The target is a bacterial DUF4242 domain-containing protein, or possibly one domain of it.

Target sequence: MNTTHLLLASLLGVITSASALANSSPAPTAGHNLYVIERNIPAAGKLTPEQLRDISRTSCGVLKDLGPEIQWVQSYVTGDKIYCIYMAPNEEMIREHAKRGGFPADSVSKVANVISPKTAE

Starting minibinder sequence: NRIRRRIRRIIRRLRRIRRILKRMRRRVEEENEEEESEEAEAEIENLARAIFFLRMLIIRLEEELEELD

Predicted complex (target, then binder):
């Protein structure tokens, strides 16, 4: 196995792992967009498993009420922020979900492109 | 017992405060739909954060009640 094949195999392994954790989001479907929501939540990184479970159940409950047009993909909890990835037809639905769930939505950004190590190929 | 009753009273008060903040946020949101002001948008987000924090505190206190059982 030469160096080129070994590097490609390593990159594919990393892409697969990163995709499972960070880029598990599907590409937007027709009529729907991908959004990144930034939520400023001091001490978010110290939330307990039960607090995180409640956040998740609350989100899922609101999603059930709103219907299939909005989908929660994944969220990343950092020290003082939560970054949430959603698919939705527009920002209004993202903010309605946040309103009903009692979540701050300090920034809602429509994703223009998704890139990964595969993009470098 | 007395400790559990105190914790339950605190939880009820926090829930009431959270409902008040939700009503305040709704009022600001309704006013902002017509004015579209940056000050109102910031207030809405500050209220949302406070409402979220109160929910997290309530859950922490509920965990403490469970530990007392």

All structures here are modeled, and the effects on binding are estimates untested by experiment.

## Mutant 1

Q: With tyrosine in place of the binder's Arg25, valine in place of Ala48 and lysine in place of Phe52, is this a predicted gain-of-binding mutant?

A: No, it loses much of its predicted binding and has no reliable docked position. In the starting binder, Arg25 hydrogen-bonds to the backbone of target Lys99, Ala48 rests on target Pro104, and Phe52 nestles among target Ile41, Ile55, Phe103 and Pro104. A charged lysine probably suits that hydrophobic patch poorly, though the edits are not tested separately.

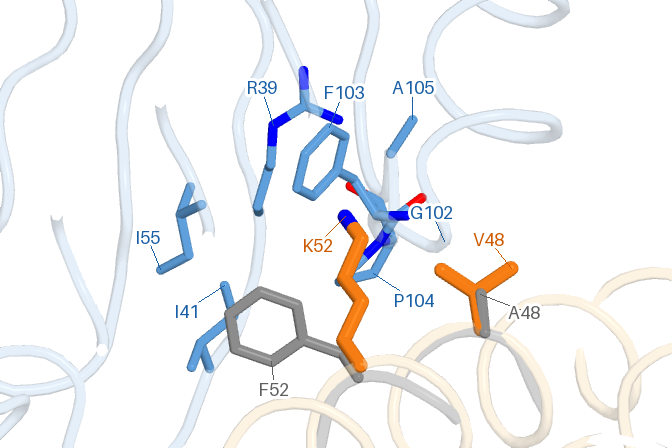
Lys52 and Val48 laid onto the starting pose near target Ile41, Ile55, Phe103 and Pro104, with old side chains gray, new ones orange and target residues blue. These views use one predicted model apiece and draw its polar contacts as dashes; the description keeps to bonds found in a majority of the models.

## Mutant 2

Q: Do leucine in place of the binder's Ala40 and valine in place of Ile59 hurt predicted binding?

A: No, they help in the model. Both lie in the second helix, where binder position 40 stays clear of the target. The smaller Val59 lies against target Glu50, Gln51 and Asp54 just as isoleucine does, so the contacts leave the gain unexplained. This mutant becomes the parent sequence, on which further edits are made.

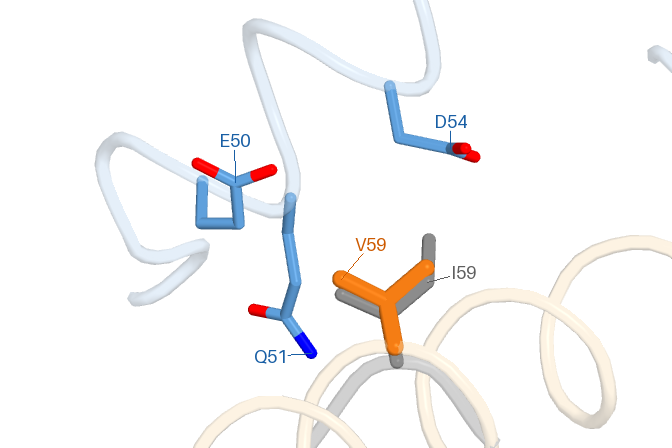
Valine in place of Ile59, beside target Glu50, Gln51 and Asp54.

## Mutant 3

Q: Tyrosine goes in place of both Glu45 and Arg49 of the binder, and serine in place of Phe52. Is predicted binding better, worse or tied?

A: Much worse, with no dependable model of the complex. In the parent sequence, Glu45 forms a salt bridge with target Arg95, and Arg49 with target Asp106. Tyrosine lacks the charge for either pairing, and serine is too small to fill the space Phe52 occupies. Any of these could contribute.

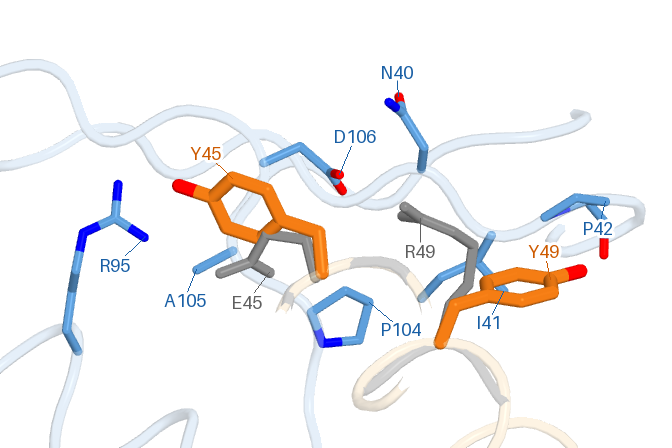
Tyr45 and Tyr49 laid onto the parent pose near target Asn40, Arg95 and Asp106.

## Mutant 4

Q: With proline in place of its Glu36, valine in place of Leu54 and alanine in place of Glu63, is the binder predicted to attach better than before?

A: Yes, it is expected to attach better. Binder positions 36, in the loop, and 54, in the second helix, make no lasting target contact. Glu63 hydrogen-bonds to target Thr48 and lies against Glu50, whereas alanine only grazes Glu50. Binder Arg55 also gains packing against target Thr58. Removing an acid beside another acid may help, as may a stiffer loop, but neither is isolated. This is the new parent sequence.

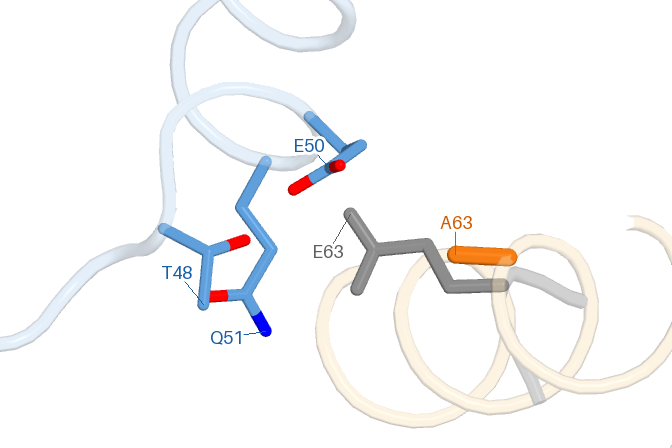
Alanine in place of Glu63, near target Thr48, Glu50 and Gln51.

## Mutant 5

Q: Should isoleucine in place of the binder's Ala48, with serine in place of Arg49, count as a predicted gain of binding?

A: No, the mutant loses predicted binding. Ile48 meets target Gly102 and Phe103, where alanine meets Pro104. Ser49 only brushes Pro104, giving up arginine's salt bridge to target Asp106 and its hydrogen bond to the Asn40 backbone. Binder Glu29 and Glu45 also lose their salt bridges to target Lys99 and Arg95. The lost polar contacts may outweigh the new packing, and the parent sequence stays.

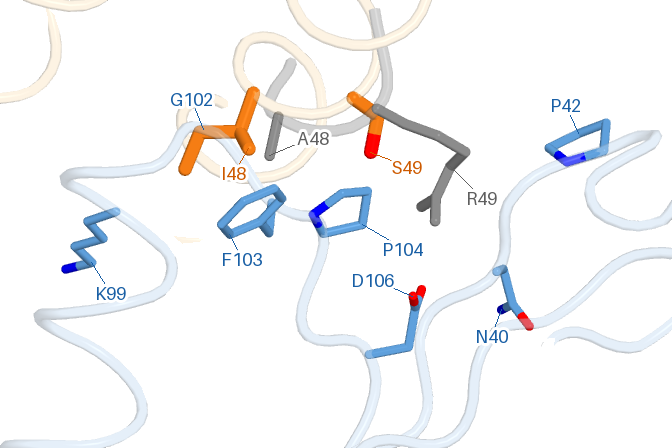
Ile48 and Ser49 near target Asn40, Gly102, Phe103, Pro104 and Asp106.

## Mutant 6

Q: Is predicted binding harmed by methionine in place of the binder's Val59 and phenylalanine in place of Arg60?

A: Yes, severely, and the model cannot place the binder with confidence. Val59 sits against the target helix bearing Glu50, Gln51 and Asp54, while Arg60 skims target Thr48 and Gln51. A longer chain at 59 may crowd this surface, or an aromatic ring may suit its polar edge poorly.

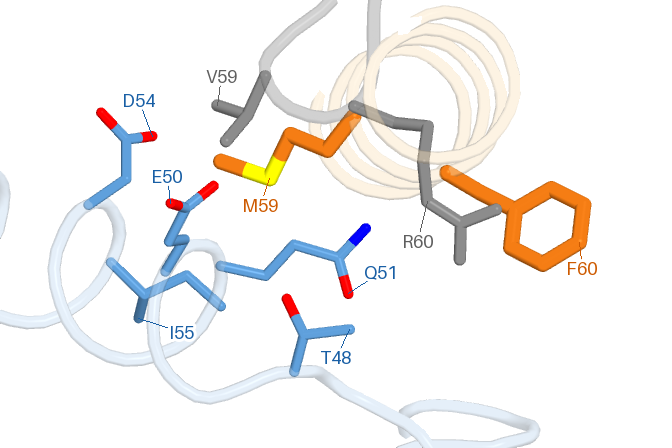
Met59 and Phe60 near target Thr48, Glu50, Gln51 and Asp54.

## Mutant 7

Q: Better, worse or a tie: what is predicted for arginine in place of the binder's Glu30, serine in place of Arg49 and leucine in place of Met56?

A: Far worse, with no trustworthy binding position. Binder Glu30 has no persistent target contact, but Met56 fits against target Leu47, Gln51 and Ile55. Branched leucine may not follow the same path as flexible methionine. Serine also removes the charge that pairs with target Asp106, so leucine cannot be singled out.

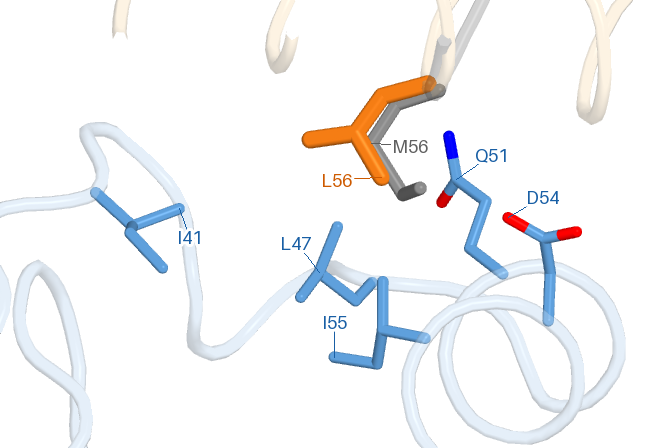
Leucine in place of Met56, near target Leu47, Gln51 and Ile55.

## Mutant 8

Q: Does the modeled binder hold the target better with alanine in place of its Arg25, methionine in place of Arg55 and asparagine in place of Met56?

A: No, it is predicted to hold far less well, and its placement is uncertain. Alanine cannot supply Arg25's hydrogen bond. Methionine cannot reproduce Arg55's salt bridge to target Asp54 or its hydrogen bond to Thr58. Asparagine is a short, polar substitute for a side chain that covers hydrophobic surface. All are plausible costs.

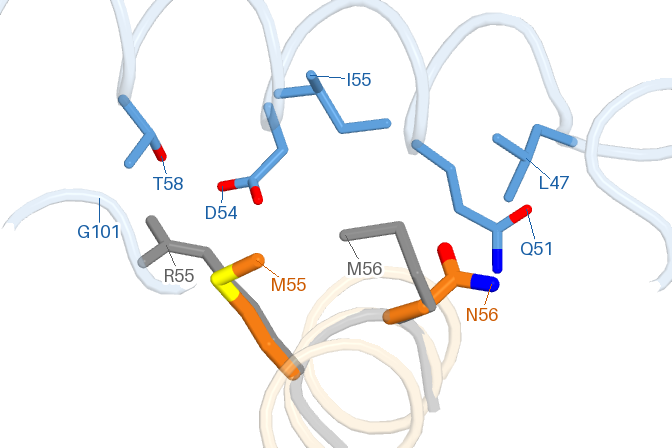
Met55 and Asn56 laid onto the parent pose near target Leu47, Asp54, Ile55 and Thr58.

## Mutant 9

Q: Do alanine in place of the binder's Glu45 and glycine in place of Ala48 make a gain-of-binding mutant in the model?

A: No, the predicted loss is large. Ala45 gives up the salt bridge to target Arg95 and a hydrogen bond to the Ala105 backbone, keeping only a faint touch on Asp106. Gly48 hardly reaches target Gly102 and Pro104, and binder Arg55 loses its packing on target Thr58. This end of the interface is probably underfilled, and glycine may also loosen the helix.

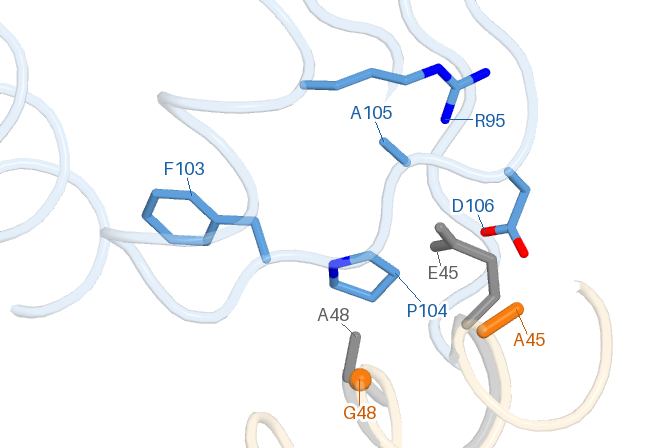
Ala45 and Gly48 near target Arg95, Pro104, Ala105 and Asp106.

## Mutant 10

Q: Do lysine in place of the binder's Glu45, histidine in place of Met56 and serine in place of Arg60 hurt computed binding?

A: Yes, they hurt it badly, and no convincing complex emerges. Lysine reverses the charge facing target Arg95, while histidine brings a polar ring to the site beside target Leu47 and Ile55. Either could matter more than shortening binder Arg60, whose contacts are marginal.

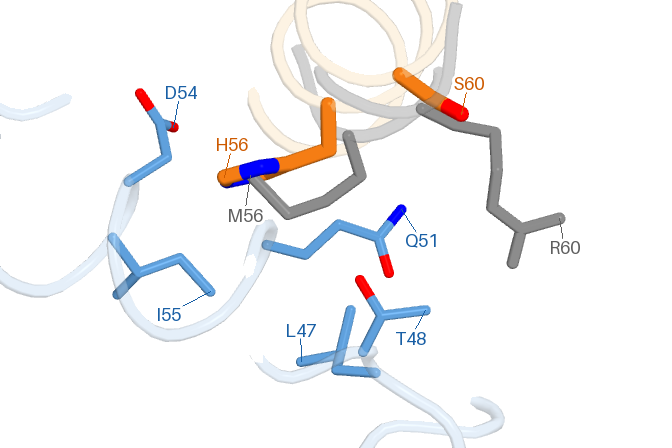
His56 and Ser60 near target Leu47, Thr48, Gln51 and Ile55.

## Mutant 11

Q: With serine in place of the binder's Arg49 and glutamine in place of Asp69, does the prediction come out better, worse or level?

A: Much worse. Ser49 still hydrogen-bonds to the backbone of target Asn40, but loses the packing there and the salt bridge to Asp106. Binder Glu29 also loses its packing on target Lys99. Because the binder's terminal position 69 makes no steady contact either way, losing arginine is the likelier cause: a backbone hydrogen bond alone seems not to replace it.

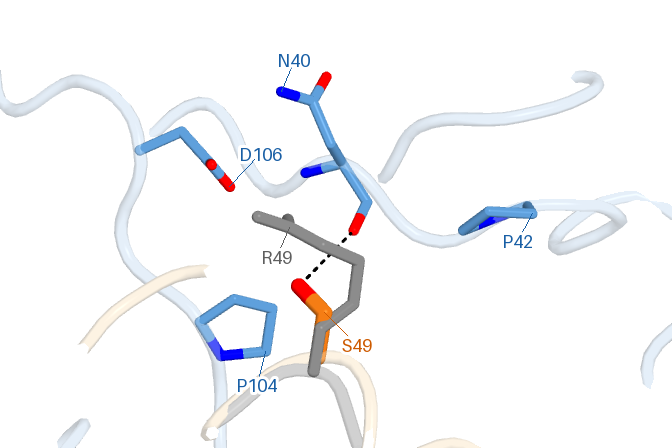
Serine in place of Arg49, near target Asn40, Pro104 and Asp106.

## Mutant 12

Q: After glutamate goes in place of its Arg25 and glutamine in place of Arg49, is the binder expected to attach more firmly?

A: No, predicted attachment is far weaker, with no well-defined docking. Glutamate cannot donate arginine's hydrogen bond to the backbone of target Lys99. Glutamine can donate hydrogen bonds, but is shorter than arginine and has no charge to offer target Asp106. Both changes may count.

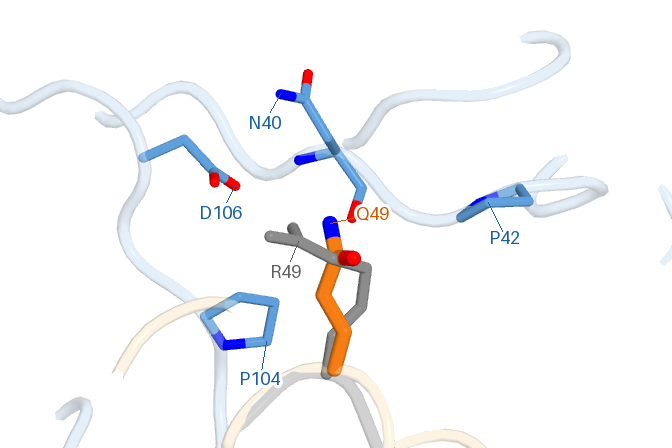
Gln49 laid onto the parent pose near target Asn40, Pro104 and Asp106.

## Mutant 13

Q: Is a gain of binding predicted for tyrosine in place of the binder's Phe52 and tryptophan in place of Met56?

A: No, a large loss is predicted, and the binder has no credible position. Both edits enlarge side chains at the center of the interface. Tyrosine's hydroxyl may lack a partner in the hydrophobic patch, and tryptophan may be too bulky beside target Leu47 and Ile55.

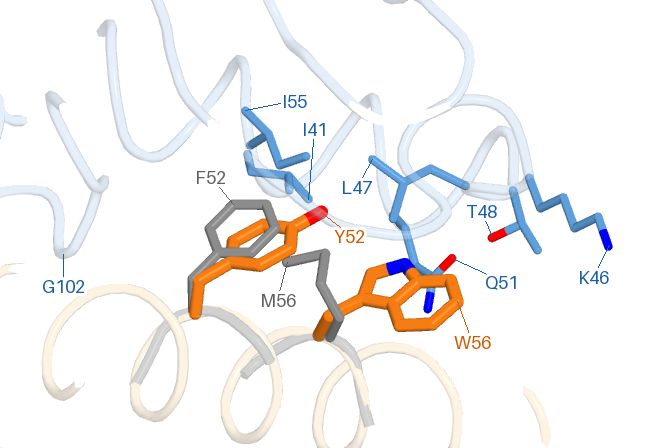
Tyr52 and Trp56 laid onto the parent pose near target Ile41, Leu47, Gln51 and Ile55.

## Mutant 14

Q: Does modeled binding suffer with glutamate in place of the binder's Arg25, tryptophan in place of Phe52 and histidine in place of Arg55?

A: Yes, it suffers greatly, and the binder docks differently. Trp52 still meets target Ile41, Ile55 and Phe103 and hydrogen-bonds to the Gly102 backbone, but leaves Pro104. His55 loses arginine's links to target Asp54 and Thr58, only glancing off Leu47 and Gln51. Glu25 leaves target Lys99 and pairs with Arg57, close to the like-charged Asp54. The new bonds apparently do not compensate for the old arrangement.

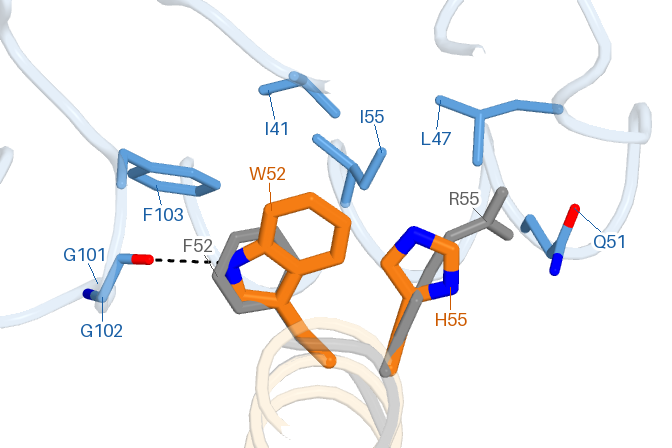
Trp52 and His55 near target Ile41, Leu47, Ile55 and Phe103, with the old binder laid onto the new pose.

## Mutant 15

Q: Arginine goes in place of both Ile10 and Asn46 of the binder, and glutamate in place of Ala63. Is the predicted result better, worse or a tie?

A: Far worse. Neither new arginine steadily contacts the target. Glu63 regains its hydrogen bond to target Thr48 and its packing on Glu50, while binder Arg49 and Arg55 lose packing on target Asn40 and Thr58. The result fits a cost for placing an acid beside target Glu50, though the arginines could instead unsettle an already arginine-rich binder.

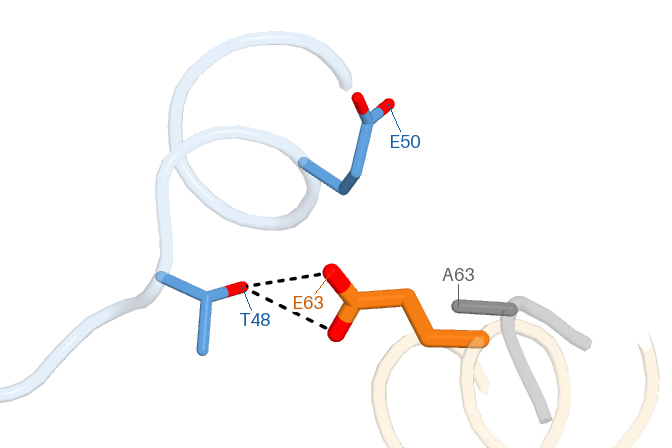
Glutamate in place of Ala63, beside target Thr48 and Glu50.

## Mutant 16

Q: With isoleucine in place of both its Arg4 and Ala48, and glutamate in place of Leu57, is the binder predicted to attach better?

A: Yes, predicted attachment improves. Ile48 keeps alanine's contact with target Pro104 and extends to Gly102 and Phe103. Binder Ile4 stays off the target, and Glu57 only grazes target Gln51. The salt bridges from binder Glu29 and Glu45 disappear, as in mutant 5, but here Arg49 remains. Broader hydrophobic packing is a plausible, though not isolated, source of the gain. This becomes the parent sequence.

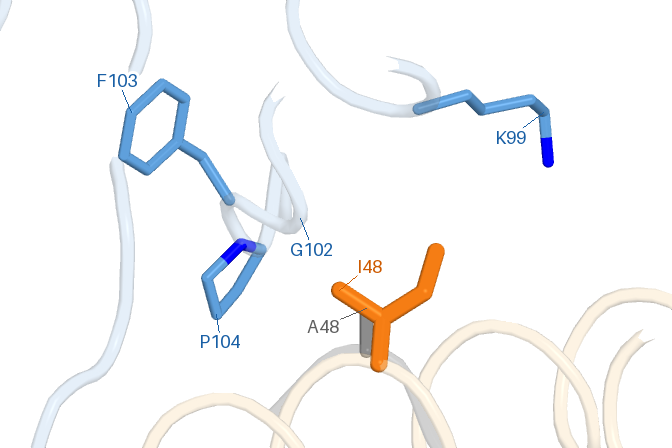
Isoleucine in place of Ala48, against target Gly102, Phe103 and Pro104.

## Mutant 17

Q: Should lysine in place of the binder's Arg25, phenylalanine in place of Arg49 and glycine in place of Met56 be considered a predicted gain of binding?

A: No, predicted binding falls sharply, leaving the docking unresolved. Lysine keeps the charge at position 25, but phenylalanine cannot make Arg49's polar bonds to target Asn40 and Asp106. Glycine removes the side chain covering target Leu47 and Ile55 and may weaken the helix. The parent sequence stands.

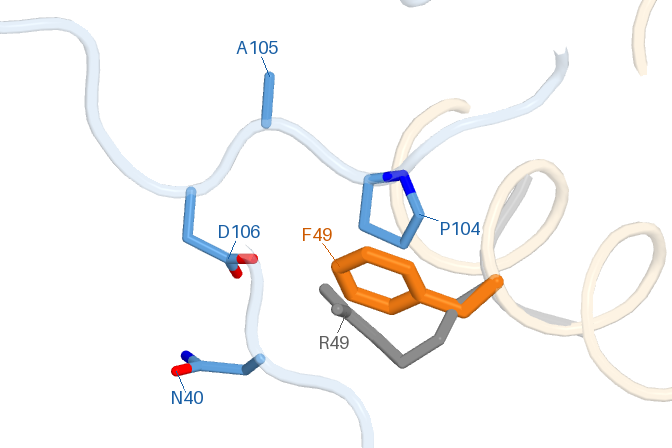
Phe49 laid onto the parent pose near target Asn40, Pro104 and Asp106.

## What the target wants

The best design is mutant 16, which also carries the edits of mutants 2 and 4. It is confidently modeled and predicted to bind far better than the starting binder.

Final sequence: NRIIRRIRRIIRRLRRIRRILKRMRRRVEEENEEEPSEELEAEIENLIRAIFFVRMEIVRLEAELEELD

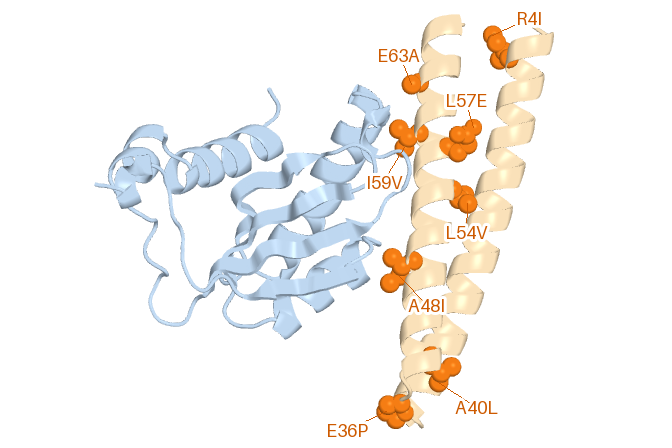
The final complex, with the target pale blue, the binder pale orange and side chains that differ from the start as orange spheres.

The predictions favor a hydrophobic center on the binder's second helix. Phe52 sits against target Ile41, Ile55 and Phe103, and flexible Met56 against Leu47, Gln51 and Ile55. Beside them, Ile48 covers target Gly102 to Pro104, and the unedited Phe53 meets target Ile41 and Pro42.

Around this center, they favor long, positive side chains on the binder: Arg49 for target Asp106 and the Asn40 backbone, Arg55 for Asp54 and the Gly101 backbone, and Arg25 for the Lys99 backbone. Binder Glu45 keeps a backbone hydrogen bond to target Ala105, although its salt bridge appears dispensable. Near target Glu50, compact, uncharged residues such as the binder's Val59 and Ala63 fare best.

The predictions argue against replacing those arginines, changing the size or polarity of Phe52 or Met56, shrinking positions 45 and 48 together, or returning an acid to position 63. Since every mutant combines edits, these preferences for individual binder positions remain inferences.